Fitting a minibinder to a Brassica pectinesterase inhibitor domain

How can a small protein grip a surface where greasy side chains lie among charged and polar ones? That is the problem posed by this mostly helical site on a pectinesterase inhibitor domain-containing protein from Brassica. Covering nonpolar groups is generally favorable, but polar groups pushed away from water need new partners.

Target sequence: MALAISQAEKTAVFVDETAKKDPTLKASFTECHKAYLAVVADLKSANVKLKLSPDTAHYDVRASNDKIRRVAELVGTNSDTASTTLKEMTMQMEKLLDLAAGAADAVDDDDENIHRRV

Starting binder, 91 residues: SFKKKSKKELVEAVEKGRKEFEKNINSDPSSLVKVFMKGQNVLMLMQESESLSEESKKKIDKISLKMPFALAGDKEEVLELFDEVIEVIKN

In silico complex, binder last:
Amino acid sequence: MALAISQAEKTAVFVDETAKKDPTLKASFTECHKAYLAVVADLKSANVKLKLSPDTAHYDVRASNDKIRRVAELVGTNSDTASTTLKEMTMQMEKLLDLAAGAADAVDDDDENIHRRV
Amino acid sequence: SFKKKSKKELVEAVEKGRKEFEKNINSDPSSLVKVFMKGQNVLMLMQESESLSEESKKKIDKISLKMPFALAGDKEEVLELFDEVIEVIKN
């Protein structure tokens, strides 16, 4: 969970600063920034809930997936380096959210092993 | 696991990412960004390292934050940032 939060926070900074610097990307990246701030909030909420109510943590992680798909739509077919970088960072976020969802399920189950996809 | 890697192994992983990035620095943006992300994943996994101090992890995290900006701007700065990470690991 901590890796996913950290990566979402870094991505939010990248998107916000890029929106400020590049007028051609400002509209799309401003909306992506809003989405990533919501992802950070959802993942921080999920991280707290893993201790108290692991099944509710799973819903917050799933809500983040919808916001991540929104980002993919917003960058669309853009081919500039910043949009391409955001797209790849967002694909990495999907992998981290899958791992976080699996970790939440493992906390509910009696399974001590977590398998990583690398 | 990545948690158990020695400092020497961590330096080798970063050097591999640096070499792959340098080899592809003139490639199309999609190919370059994919190679870049492999290096970024190495830096991310270092947050779980047992061989690095928390101070070193914080420094690496700050360097990692700069890397997408370098990629979008001056691509050769990415190589310098990888070198900075290597120096942090060695200290």

All structures here are computed, and each outcome is a prediction drawn from a modeled interface, with nothing measured.

The binder starts with its second and third helices against the target. The second runs from the target's Thr84 and Thr85 past Met89 and Gln92 to Leu3, while the third meets Lys10, Val13, Phe14 and Glu17. Each step makes one swap in the best design so far and is compared with that design.

Step 1. What happens with tryptophan in place of the binder's Phe69, which rests on the target's Val13, Phe14 and Glu17?

Prediction: The design ranks far lower, and the model cannot place the binder with confidence. The larger double ring may not fit where the phenyl ring lies. Phe69 stays.

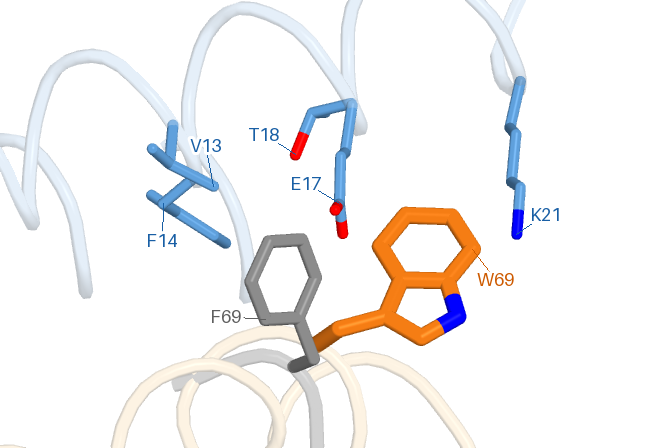
Tryptophan in place of Phe69 near the target's Val13, Phe14 and Glu17, with the old side chain gray, the new one orange and target residues blue. These views use one predicted model apiece and draw its polar contacts as dashes; a bond that most other predictions lack is treated as absent in the text.

Step 2. The binder's Ala72 only grazes the target's Thr81 and Ala82. How does phenylalanine in place of Ala72 fare?

Prediction: The swap is predicted to be very harmful and is dropped. No reliable arrangement of the complex emerges, perhaps because the gap beside this methyl group is too small for a ring.

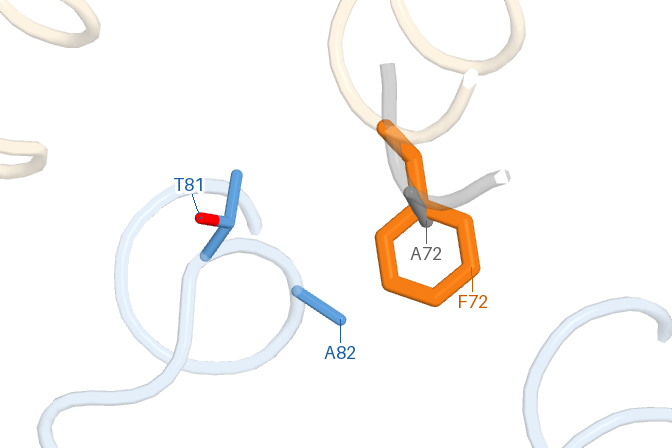
Phenylalanine in place of Ala72, with the target's Thr81 and Ala82.

Step 3. What about phenylalanine in place of the binder's Pro68, which sits against the target's Phe14 and Met89?

Prediction: Predicted binding is essentially unchanged, so Pro68 remains. The ring keeps those partners and adds the target's Lys10 and Thr85, while the binder's Ser64 gains a hydrogen bond to Lys10. However, the binder's Phe69 leaves Val13 and its Leu71 leaves Thr85, so gains and losses may cancel.

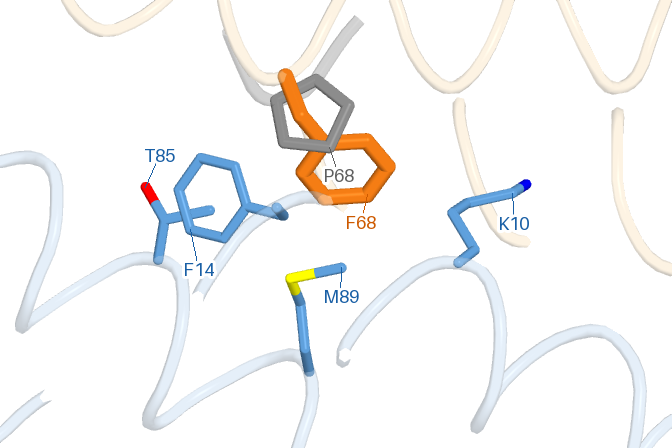
Phenylalanine in place of Pro68, with the target's Lys10, Phe14, Thr85 and Met89.

Step 4. The binder's Phe36 just brushes the target's Thr85. What does histidine in place of Phe36 do?

Prediction: This design ranks lower and is set aside. Histidine makes no lasting contact with the target, though the binder's Ser64 again hydrogen-bonds to the target's Lys10. The contacts explain little here; phenylalanine may support the binder's own packing better than a polar ring does.

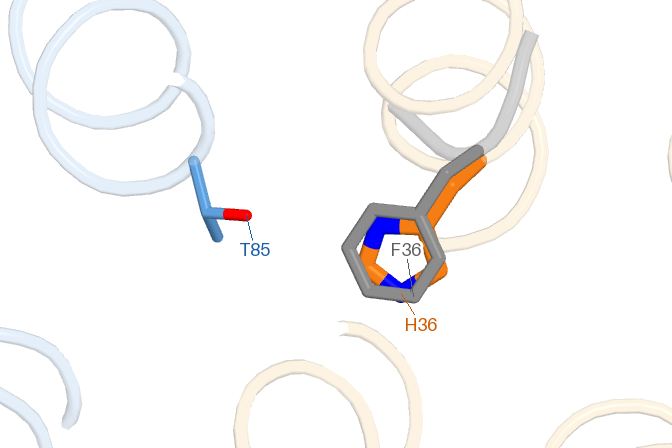
Histidine in place of Phe36, with the target's Thr85.

Step 5. How does the design respond to alanine in place of the binder's Met37, which lies across the target's Glu88, Met89 and Gln92?

Prediction: Predicted binding is sharply reduced, and the binder's position becomes uncertain. A methyl group probably cannot replace the long nonpolar chain that covers Met89 and the carbon stems of its neighbors. Met37 is retained.

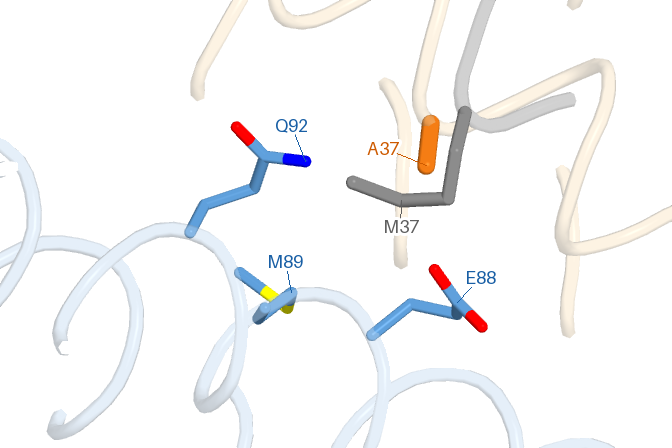
Alanine in place of Met37, with the target's Glu88, Met89 and Gln92.

Step 6. The binder's Glu48 leans on the target's Leu3. What follows from lysine in place of Glu48?

Prediction: The swap is predicted to be harmless but brings no clear gain, so it is not adopted. Lysine also leans on Leu3, although the binder shifts on the target. A flexible stem may matter more here than the sign of the charge.

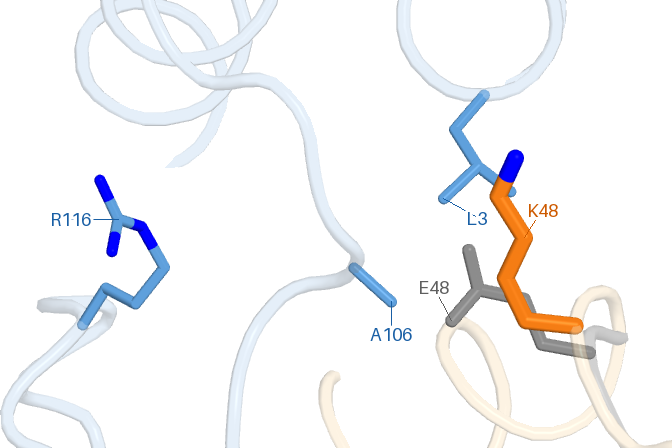
Lysine in place of Glu48, with the target's Leu3, Ala106 and Arg116.

Step 7. What is the effect of asparagine in place of the binder's Ser64, which makes only glancing contact with the target's Lys10?

Prediction: The design ranks much lower, with no dependable placement of the binder, and Ser64 stays. So light a contact does not explain the drop, though the larger amide might crowd Lys10 or suit the helix poorly.

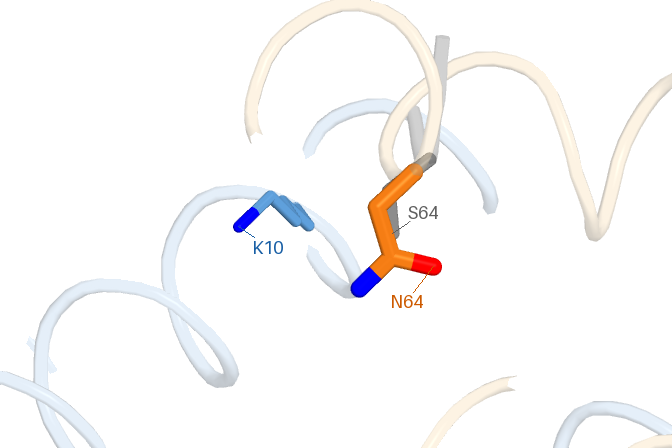
Asparagine in place of Ser64, with the target's Lys10.

Step 8. The binder's Leu65 lies against the target's Lys10 and Val13. How does tryptophan in place of Leu65 compare?

Prediction: Predicted binding is reduced, and the swap is discarded. Tryptophan keeps both partners and reaches the target's Glu9, and the binder's Ser64 hydrogen-bonds to Lys10. Touching more is no guarantee of a gain; this broad, mostly nonpolar ring may sit poorly among charged groups.

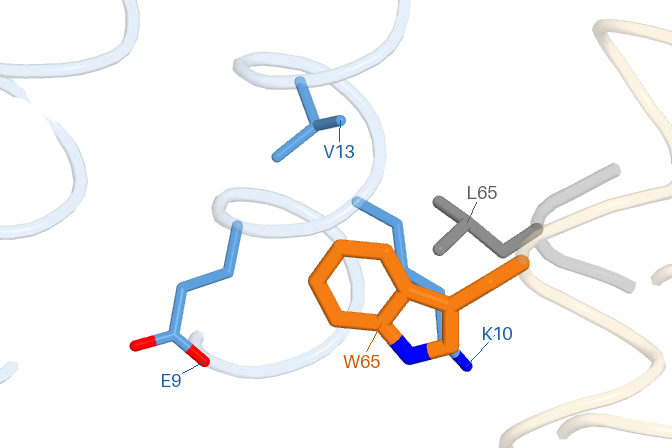
Tryptophan in place of Leu65, with the target's Glu9, Lys10 and Val13.

Step 9. What about glutamate in place of Leu65, the same binder residue that meets the target's Lys10 and Val13?

Prediction: The design ranks higher and becomes the best design so far. Glu65 rests on Lys10 and gives up Val13. A polar tip plausibly suits the neighborhood of lysine's positive charge, although no salt bridge from Glu65 appears in the model.

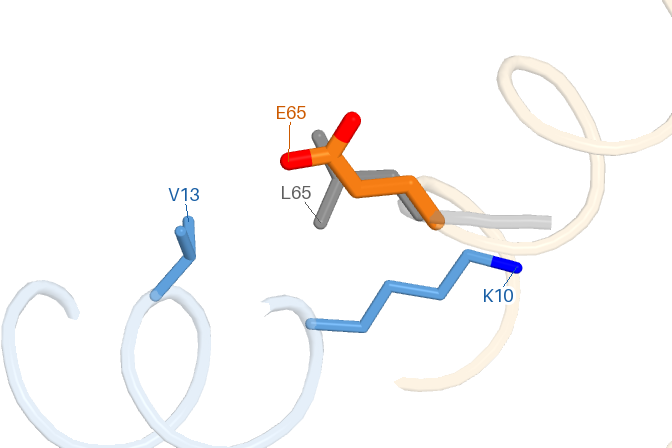
Glutamate in place of Leu65, with the target's Lys10 and Val13.

Step 10. The binder's Gln40 has no persistent partner on the target. What does tyrosine in place of Gln40 do?

Prediction: Predicted binding is improved, and Tyr40 is carried forward with Glu65. It hydrogen-bonds to the target's Gln7 and packs against Met89. The binder's Asn41 also settles against the target's Gln92, and its Ala72 against Ala82. Tyrosine seems to match this mixed patch, offering a ring to the methionine and a hydroxyl to the amide.

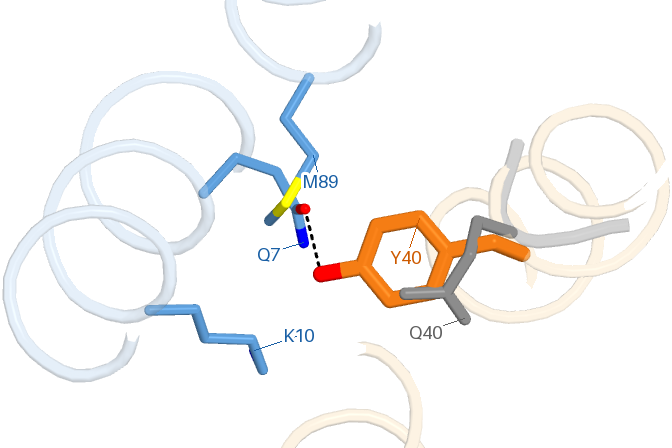
Tyrosine in place of Gln40, with the target's Gln7, Lys10 and Met89.

Step 11. The binder's Met37 now contacts the target's Glu88 and Met89. How does glutamine in place of Met37 fare?

Prediction: The swap is predicted to be severely harmful, leaving no trustworthy model of the complex. Glutamine is nearly as long as methionine but polar. Together with the alanine result, this suggests that the position needs both reach and nonpolar character, and Met37 stays.

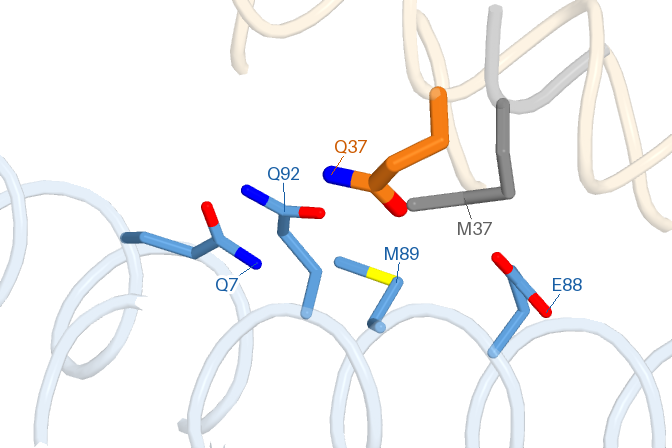
Glutamine in place of Met37, with the target's Gln7, Glu88, Met89 and Gln92.

Step 12. What happens with tyrosine in place of the binder's Glu65, which rests on the target's Lys10?

Prediction: The two designs rank about level, and Glu65 is kept. Tyrosine touches Lys10 and Val13, the binder's Ser64 packs against Lys10, and its Phe69 trades the target's Val13 for Lys21. Negative charge therefore seems optional. Glutamate and tyrosine both end in polar oxygen, which leucine and tryptophan lack, and that may be what suits this spot.

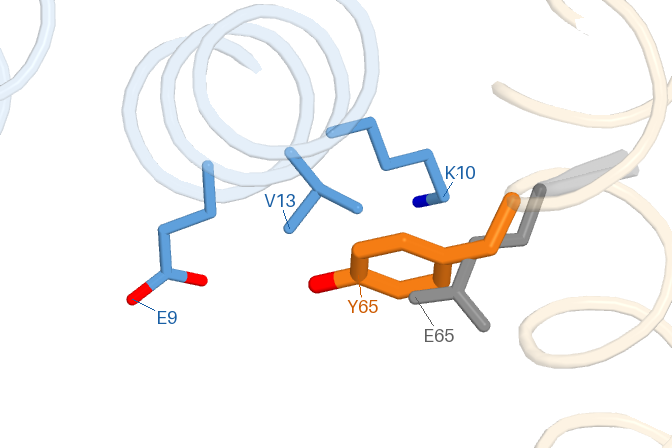
Tyrosine in place of Glu65, with the target's Glu9, Lys10 and Val13.

Step 13. What comes of histidine in place of the binder's Glu48, still beside the target's Leu3?

Prediction: Predicted binding is greatly reduced, so the swap is rejected. Histidine still touches Leu3, but the binder's Asn41 loses its packing on the target's Gln92, and its Met44 leaves Leu96. A stiff ring here may disturb how the second helix sits.

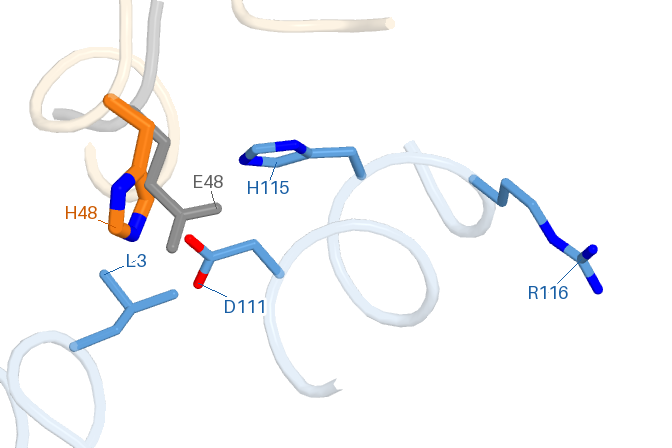
Histidine in place of Glu48, with the target's Leu3, Asp111, His115 and Arg116.

Step 14. And how does tyrosine in place of Glu48 fare at that same contact with the target's Leu3?

Prediction: It ranks lower, and Glu48 remains. The Leu3 contact survives and the binder's Ser64 packs against the target's Lys10, but the losses seen with histidine recur, and the binder's Tyr40 loses its hydrogen bond to Gln7. Since lysine is tolerated and neither ring is, this position appears to prefer a flexible, charged chain.

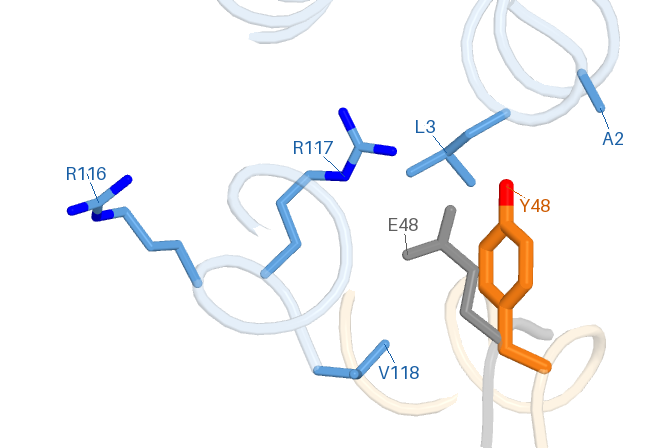
Tyrosine in place of Glu48, with the target's Ala2, Leu3, Arg116, Arg117 and Val118.

Step 15. The binder's Ala72 now sits against the target's Ala82. What does valine in place of Ala72 do?

Prediction: The swap is predicted to be helpful, and Val72 joins the best design so far. It keeps Ala82 and adds the target's Phe14 and Thr81. Valine probably fills a small hollow that alanine leaves partly empty and phenylalanine would overfill.

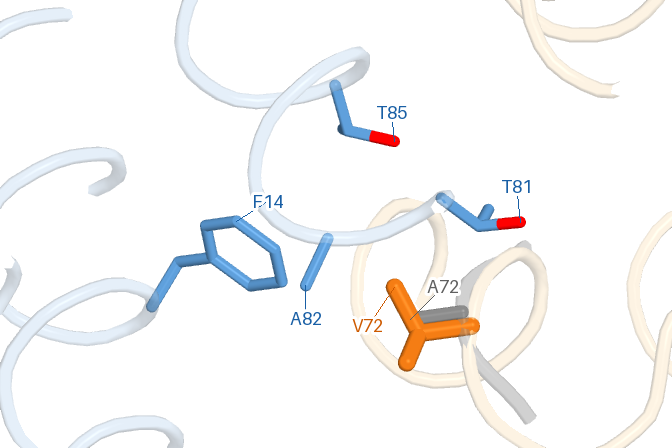
Valine in place of Ala72, with the target's Phe14, Thr81, Ala82 and Thr85.

Step 16. The binder's Lys3 lies in a loop and has no regular contact with the target. What about threonine in place of Lys3?

Prediction: Predicted binding is about the same, so Lys3 stays. Threonine finds no steady partner either, which likely explains the indifference. Elsewhere, the binder's Met44 takes over from Glu48 in touching the target's Leu3.

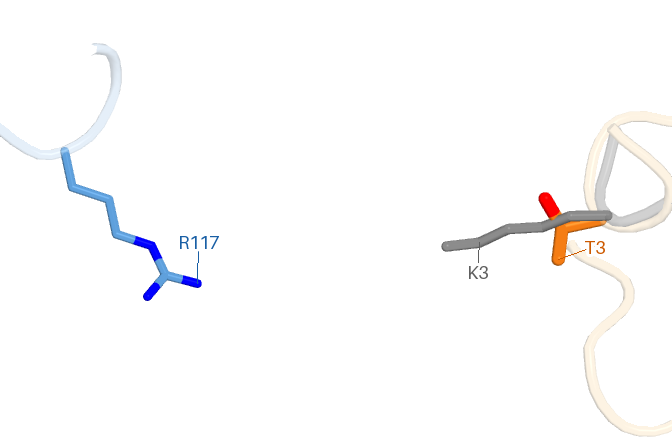
Threonine in place of Lys3, with the target's Arg117.

The best design overall is the one from step 15, carrying Tyr40, Glu65 and Val72. It ranks far higher than the start, and its interface is predicted with confidence.

Final binder: SFKKKSKKELVEAVEKGRKEFEKNINSDPSSLVKVFMKGYNVLMLMQESESLSEESKKKIDKISEKMPFALVGDKEEVLELFDEVIEVIKN

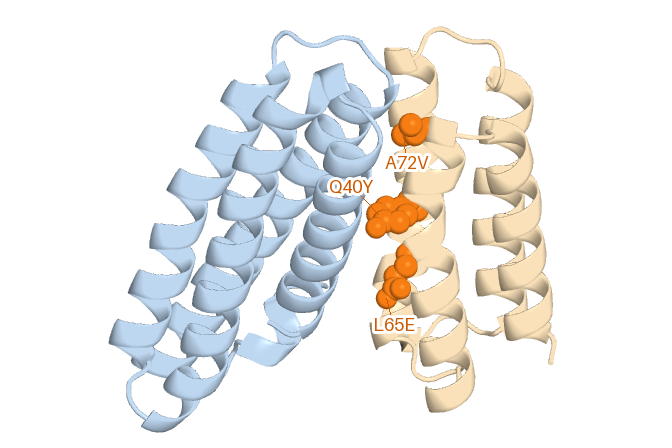
The whole final complex, with the target pale blue, the binder pale orange and the side chains that differ from the start as orange spheres.

What does this target want from a binder? The predictions favor nonpolar side chains of well-matched size around the target's Phe14 and Met89: methionine at binder position 37, phenylalanine at 69 and valine at 72, with proline or phenylalanine at 68. Where the surface turns polar, they favor tyrosine at 40, linking the target's Met89 and Gln7, and an oxygen-tipped side chain at 65 beside Lys10. Position 48, by the target's Leu3, suits a flexible chain of either charge.

Other modeled contacts are not tested by swaps. The binder's Asp61 forms a salt bridge with the target's Lys10, Val33, Lys34 and Leu71 cover the stretch from Thr84 to Glu88, and Asn41, Met44 and Gln47 span Gln92, Leu96, Gln7 and Leu3.

The predictions argue against shortening binder position 37 or making it polar, and against tryptophan at 65 or 69, phenylalanine at 72 and rings at 48. They also favor keeping Phe36 over histidine and Ser64 over asparagine, however lightly those residues touch the target.